Interviewer: The target is a WYL domain-containing protein from Bacillaceae, possibly just one domain of it: MTNLLMRCIQERAAIEMIYLSEKGVISHRLITPYSFDGKLITAYCAVRKQIRTFELKNILSVQFRFLPS

The starting design is a 77-residue minibinder: QNAVEKVAKSPEFQEKYKAMPPKYQKIVERFFKVAEDVKEENGGSFSKKEYEDEAKKLKKLLDFLAQIAKEEAEANQ

The two are predicted to dock like this:
């Protein structure tokens, strides 16, 4: 997971994820990650037009949207 | 047998998993891959409590996907 996530940051690729909030609400999110410190992902959420942090442990599923080589 | 395996082997889960479209089956498969990656980063094992927490997440994911699949089918009419 870590090197795929770092590749997304380097390529400015989007991540499609299923995320579990601290309130226990599951949502589908599309984010563009800027950084990852091993536990927290800092990313732009286009729908919210906000930079937010996401905990790795609360990510239930991911699909990486890499650019064509 | 850990709590995640008990959920994954249950008749209820198996029936829902087999019935959902392949794109949602892949989302469930990615859940198990994410869980394995977290386990490796956590020293290669989960406690009993951590397995129970993962099992609850799996049940919630299944319910969420079932709802999305229903909404998608209605939107295609």
């Amino acid at each position: 997971m870590t090197n795929l996530l770092m590749r997304c940051i380097q390529e400015r690729a989007a991540i499609e994820m299923i995320y579990l909030s601290e309130k226990g609400v599951i949502s589908h999110r599309l984010i563009t990650p800027y950084s990852f410190d091993g536990k927290l992902i800092t990313a732009y959420c286009a729908v919210r037009k906000q930079i937010r942090t996401f905990e790795l442990k609360n990510i239930l599923s991911v699909q990486f949207r890499f650019l064509p080589s | 047998q850990n709590a995640v395996e008990k959920v994954a082997k249950s008749p209820e889960f198996q029936e829902k998993y087999k019935a959902m479209p392949p794109k949602y089956q892949k989302i469930v498969e990615r859940f198990f891959k994410v869980a394995e990656d977290v386990k490796e980063e956590n020293g290669g094992s989960f406690s009993k409590k951590e397995y129970e927490d993962e099992a609850k997440k799996l049940k919630k994911l299944l319910d969420f996907l079932a709802q999305i699949a229903k909404e998608e089918a209605e939107a295609n009419q």

Where do they meet?

Designer: The binder's helix 3 runs past target Met1, Thr2 and the strand from Leu60 to Gln63. Its helix 4 lies against target Ile18, Leu20, Ile26, Ser27, Lys57 and Leu60. Every structure and outcome here reflects how a prediction model sees the interface, and none is a laboratory measurement.

Interviewer: The first round is Phe64Gln, on the binder's helix 4. What happens?

Designer: Computed binding goes down sharply. The phenylalanine rests on target Ile18, Ile26 and Ser27, whereas the glutamine variant cannot be placed reliably. A polar amide is probably a poor cover for two greasy isoleucines.

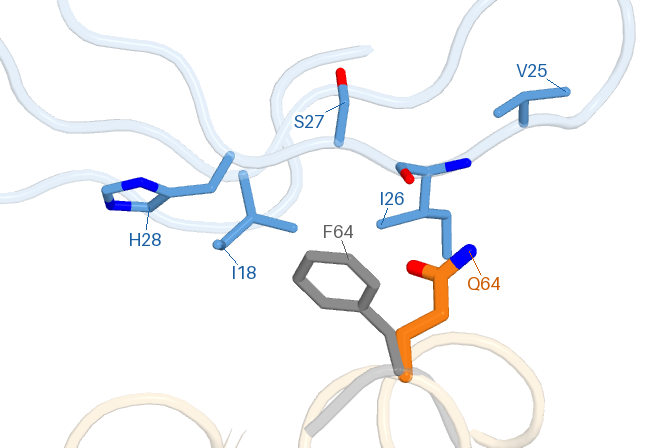
Phe64Gln is laid onto the earlier pose, with the old side chain gray, the new one orange, and target residues including Ile18, Ile26 and Ser27 blue. Each close-up shows one of several predicted models, with close polar atoms joined by dashes; the discussion ignores those that don't recur across predictions.

Interviewer: What about Arg30His, on helix 3?

Designer: Predicted affinity is much lower. Arginine lies against target Gln63 and hydrogen-bonds to it; with histidine, the binder's position becomes uncertain. The shorter, rigid ring may be unable to present a hydrogen-bonding group where one is useful.

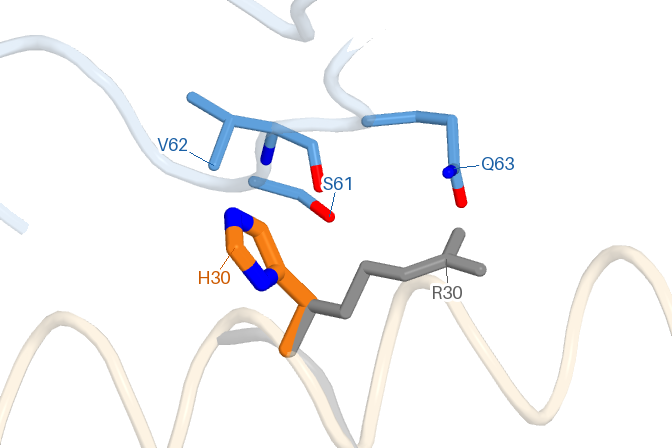
Arg30His is overlaid on the earlier pose beside target Ser61, Val62 and Gln63.

Interviewer: And its neighbor, with Phe31Met?

Designer: The predicted effect is negative. The original ring sits on target Leu60, and the methionine variant yields no dependable arrangement. Both side chains are hydrophobic, so the ring's flat shape or rigidity may matter.

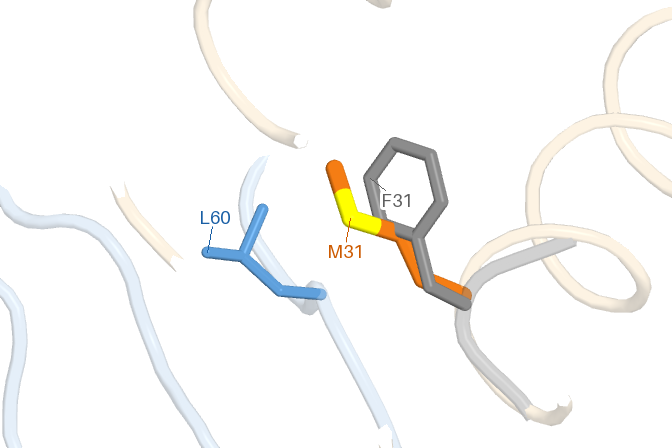
Phe31Met is superimposed on the earlier pose next to target Leu60.

Interviewer: How does Arg30Asn fare?

Designer: Predicted affinity increases, making this the running best. Arginine's bond to target Gln63 gives way to a hydrogen bond from asparagine to the backbone of target Val62. Binder Val34 also gains contact with target Ile59, and binder Glu41 with target Gly38 and Lys39. A compact amide gripping the backbone may seat the helix better than arginine or histidine can.

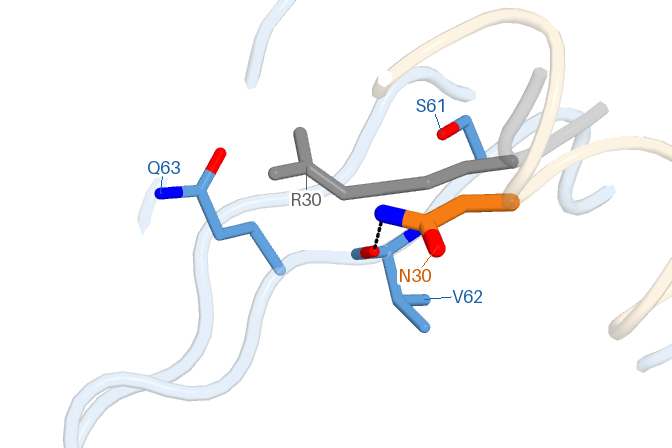
Arg30Asn is shown with target Ser61, Val62 and Gln63.

Interviewer: With Asn30 carried forward, what does Phe64Lys do?

Designer: It is strongly disfavored by the calculation. Where phenylalanine covered target Ile18, Ile26 and Ser27, lysine leaves no trustworthy model of the complex. Burying a charge against the isoleucines would probably be costly.

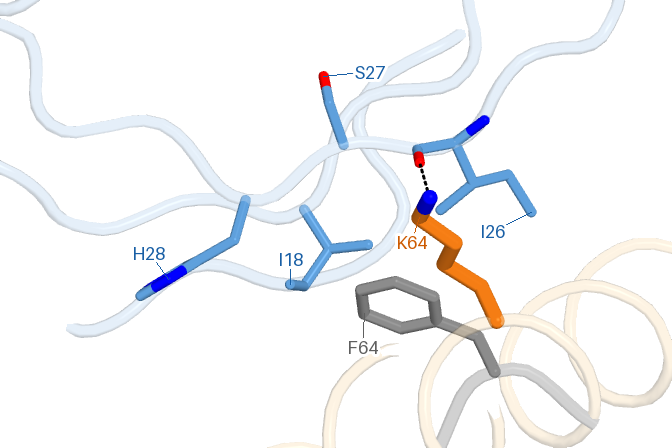
Phe64Lys appears beside target Ile18, Ile26, Ser27 and His28.

Interviewer: What comes of Glu41Gln, toward the end of helix 3?

Designer: Predicted affinity is about the same, so Glu41 stays. Glutamate touches target Gly38 and Lys39, while glutamine touches Gly38 and hydrogen-bonds to its backbone. The new bond may simply offset the loss of an acid near that lysine.

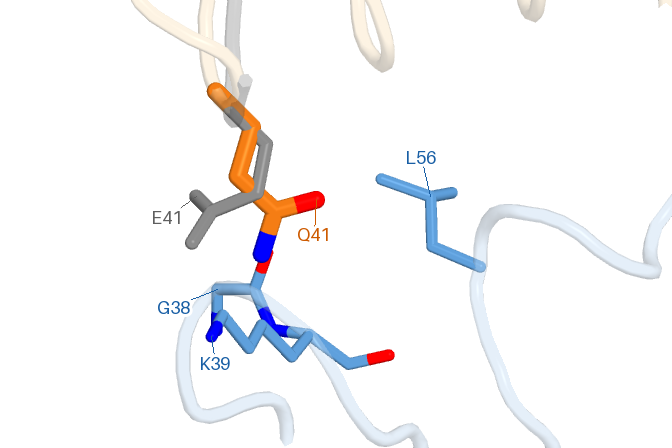
Glu41Gln is drawn with target Gly38, Lys39 and Leu56.

Interviewer: And Asp37Leu, one turn back along that helix?

Designer: Computed binding goes up substantially, and this becomes the running best. Both side chains contact target Met1, but binder Asn30 and Lys33 now close against it too. The likely explanation is a better chemical match: leucine offers methionine a hydrophobic partner, whereas aspartate pays to shed water from its charge.

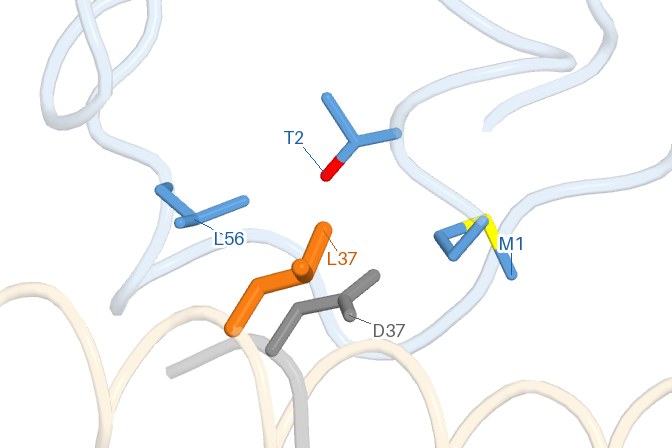
Asp37Leu is shown near target Met1, Thr2 and Leu56.

Interviewer: The design now carries Asn30 and Leu37. What does the replacement Leu37Phe bring?

Designer: Computed binding hardly moves, and Leu37 is kept. The ring reaches beyond target Met1 to Thr2, Leu5, Phe36 and Leu56. Among other shifts, however, binder Asn30 and Lys33 lose their hold on Met1. The extra bulk seems to redistribute the packing without improving it.

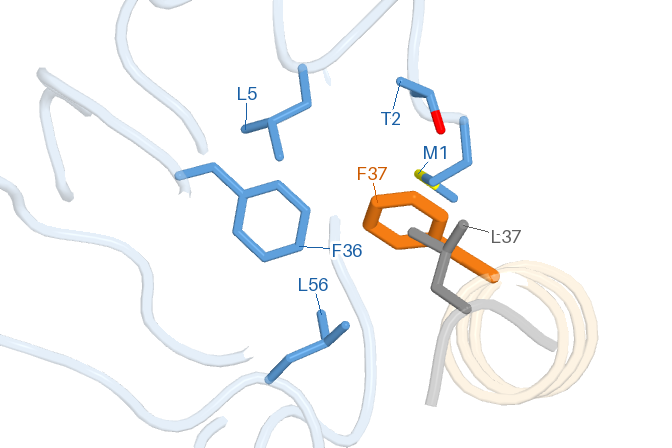
Leu37Phe appears among target Met1, Thr2, Leu5, Phe36 and Leu56.

Interviewer: Over on the binder's helix 4, how does Lys57Gln do?

Designer: Predicted affinity decreases. The binder's lysine leans on target Leu60 and hydrogen-bonds to the backbone of the target's own Lys57. Glutamine preserves both interactions and adds target Leu20, so these contacts don't explain the drop. Losing the positive charge might.

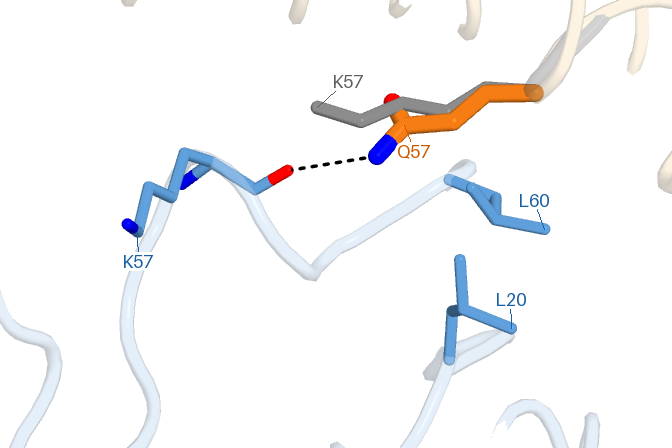
Binder Lys57Gln is shown with target Leu20, Lys57 and Leu60.

Interviewer: And Lys57Tyr at the same position?

Designer: Against the running best, the predicted effect is negative. Tyrosine contacts target Leu20 and Leu60 but lacks lysine's hydrogen bond to the backbone. Binder Ile27 also parts from target Ile18, and binder Leu61 from target Leu60. Added contacts at binder Lys60 and Phe64 apparently don't compensate.

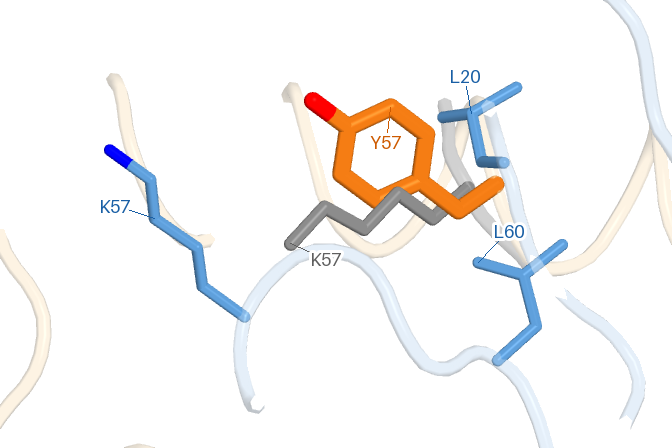
Binder Lys57Tyr is drawn beside target Leu20, Lys57 and Leu60.

Interviewer: What does the round with Phe64Tyr show?

Designer: The predicted effect is neutral, so Phe64 remains. Tyrosine covers target Ile18 and Ile26 as phenylalanine does, and it also touches and hydrogen-bonds to target His28. The shared ring probably does the work, with the hydroxyl merely trading a bond to water for one to histidine.

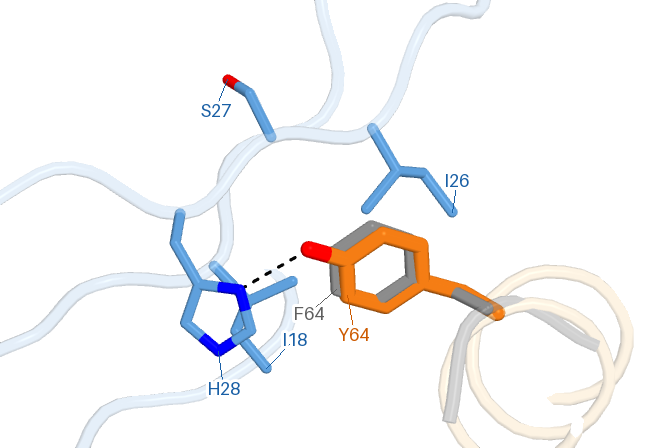
Phe64Tyr appears with target Ile18, Ile26, Ser27 and His28.

Interviewer: What happens with Lys57Glu in the binder?

Designer: Predicted affinity is far lower, and the complex is too uncertain to read new contacts from. Lysine can donate a hydrogen bond to the backbone of target Lys57, which a charged glutamate cannot. Since the neutral replacements lose ground and the acidic one loses more, a positive charge appears to suit this spot.

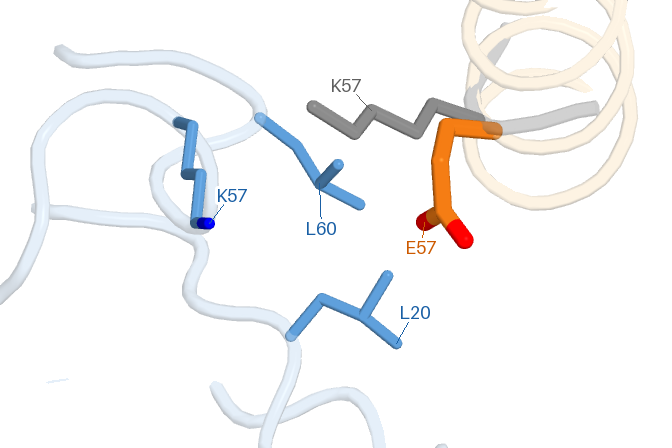
Binder Lys57Glu is laid onto the earlier pose near target Leu20, Lys57 and Leu60.

Interviewer: How about Phe64Gly?

Designer: Computed binding goes down. The ring's contact with target Ile18 disappears, and glycine only grazes Ile26, presumably leaving that hydrophobic patch uncovered. Glycine also tends to loosen helices. The penalty is milder than with glutamine or lysine, perhaps because no polar side chain is buried, though those were made in earlier designs.

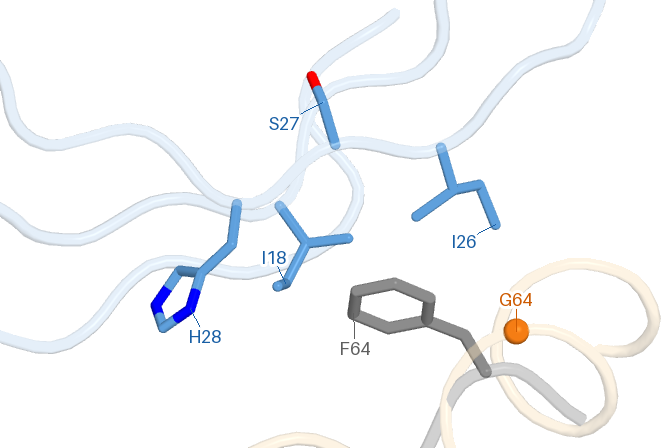
Phe64Gly is shown opposite target Ile18, Ile26, Ser27 and His28.

Interviewer: Staying on helix 4, what does Lys60Met do?

Designer: Predicted affinity is essentially unchanged. The lysine only brushes target Leu20, Gly24 and Ile26, while methionine settles against Leu20 and Ile26. That closer fit brings no evident benefit, and the replacement is not carried forward.

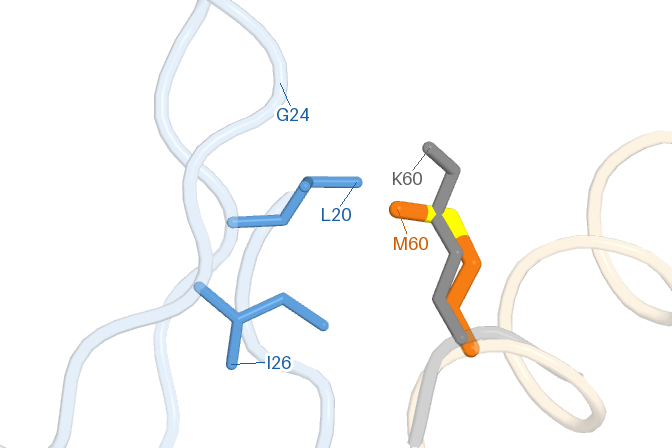
Lys60Met is drawn with target Leu20, Gly24 and Ile26.

Interviewer: And Lys60Tyr?

Designer: The calculation has no real preference, so Lys60 stays. Tyrosine likewise turns glancing contacts into fuller ones with target Leu20 and Ile26. Such different side chains faring alike suggests a tolerant position at the rim of the interface.

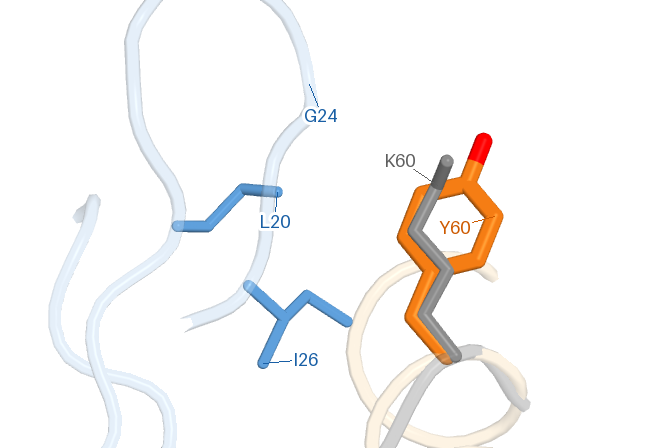
Lys60Tyr appears next to target Leu20, Gly24 and Ile26.

Interviewer: Back on helix 3, what is the result of Val34Phe?

Designer: It is disfavored by the calculation. Valine touches target Ile59, and phenylalanine extends that to Met1, Leu56 and Val62. Neighboring contacts rearrange, with binder Asn30 leaving target Met1 and binder Glu41 leaving target Lys39. The ring may be too bulky for the helix to sit as before.

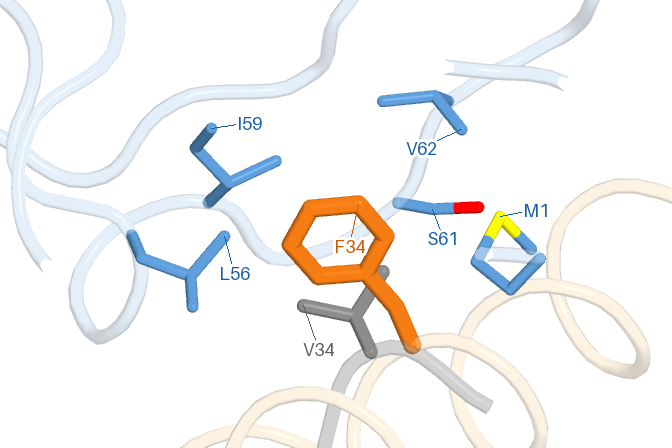
Val34Phe is shown among target Met1, Leu56, Ile59, Ser61 and Val62.

Interviewer: What about Phe31Leu?

Designer: Predicted affinity is lower. Phenylalanine rests against target Leu60, whereas leucine scarcely reaches Leu60 or Ser61. Together with the methionine result, this suggests that the position needs the ring's size and shape as well as its hydrophobicity.

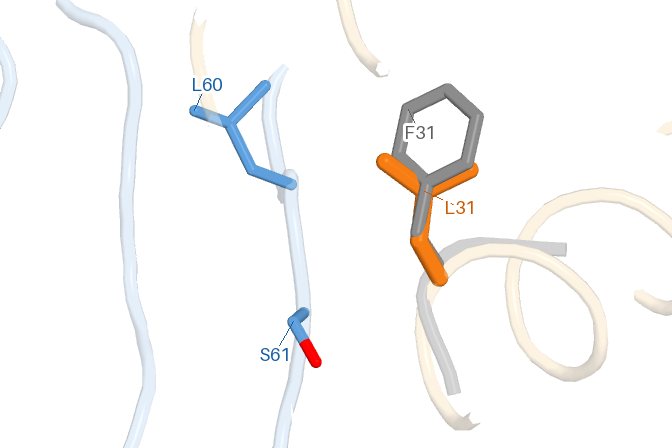
Phe31Leu is drawn beside target Leu60 and Ser61.

Interviewer: How does Ile27Trp, also on helix 3, turn out?

Designer: Predicted affinity increases greatly, giving a new running best. Isoleucine contacts target Ile18 and makes a backbone hydrogen bond to Ser61. Tryptophan keeps both and spreads across target Glu16, Met17, His28, Ser61, Val62 and Gln63. Binder Lys23 and Phe31 gain backbone hydrogen bonds to target Gln63 and Ser61, respectively, and binder Lys26 now meets Gln63. The broad indole ring probably fills space over the strands that isoleucine left open.

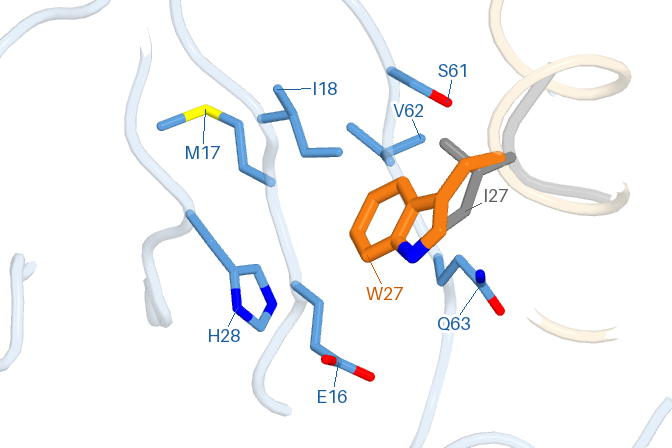
Ile27Trp appears with target Glu16, Met17, Ile18, His28, Ser61, Val62 and Gln63.

Interviewer: Which design comes out best overall?

Designer: The one with Ile27Trp + Arg30Asn + Asp37Leu, which has a confidently modelled interface and far higher predicted affinity than the start. Its sequence is: QNAVEKVAKSPEFQEKYKAMPPKYQKWVENFFKVAELVKEENGGSFSKKEYEDEAKKLKKLLDFLAQIAKEEAEANQ

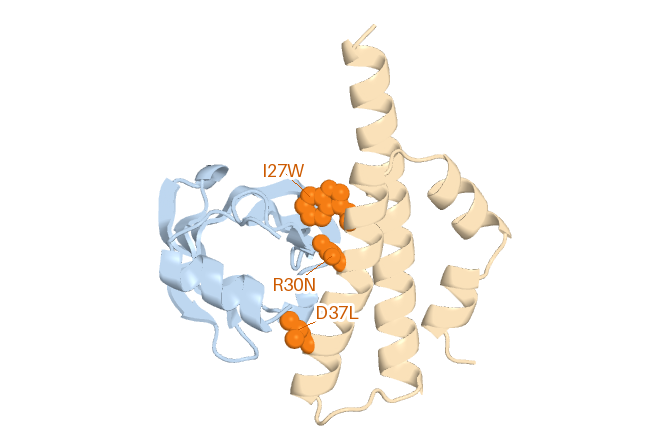
The whole final complex has the target in pale blue and the binder in pale orange, with the side chains from Ile27Trp + Arg30Asn + Asp37Leu as orange spheres.

Interviewer: So what does this target want from a binder?

Designer: On the binder's helix 3, the predictions favor tryptophan at 27 to span the target's strands, asparagine at 30 to bond with the backbone of target Val62, and phenylalanine at 31 against target Leu60. They prefer compact valine at 34, and a hydrophobic residue at 37 beside target Met1, where leucine and phenylalanine do about equally well.

On helix 4, they favor lysine at 57, reaching the target's backbone, and phenylalanine or tyrosine at 64, covering target Ile18 and Ile26. Binder Val38 and Leu61 also sit in the interface, though no round tests them. Positions 41 and 60 tolerate the replacements tried.

The calculations argue against histidine at binder position 30, giving up the ring at 31 or 64, a bulky ring at 34, and neutralizing or especially reversing the charge at 57. Extra contacts alone often leave predicted affinity flat or lower. The favored side chains appear to match the chemistry opposite them while letting their neighbors stay engaged.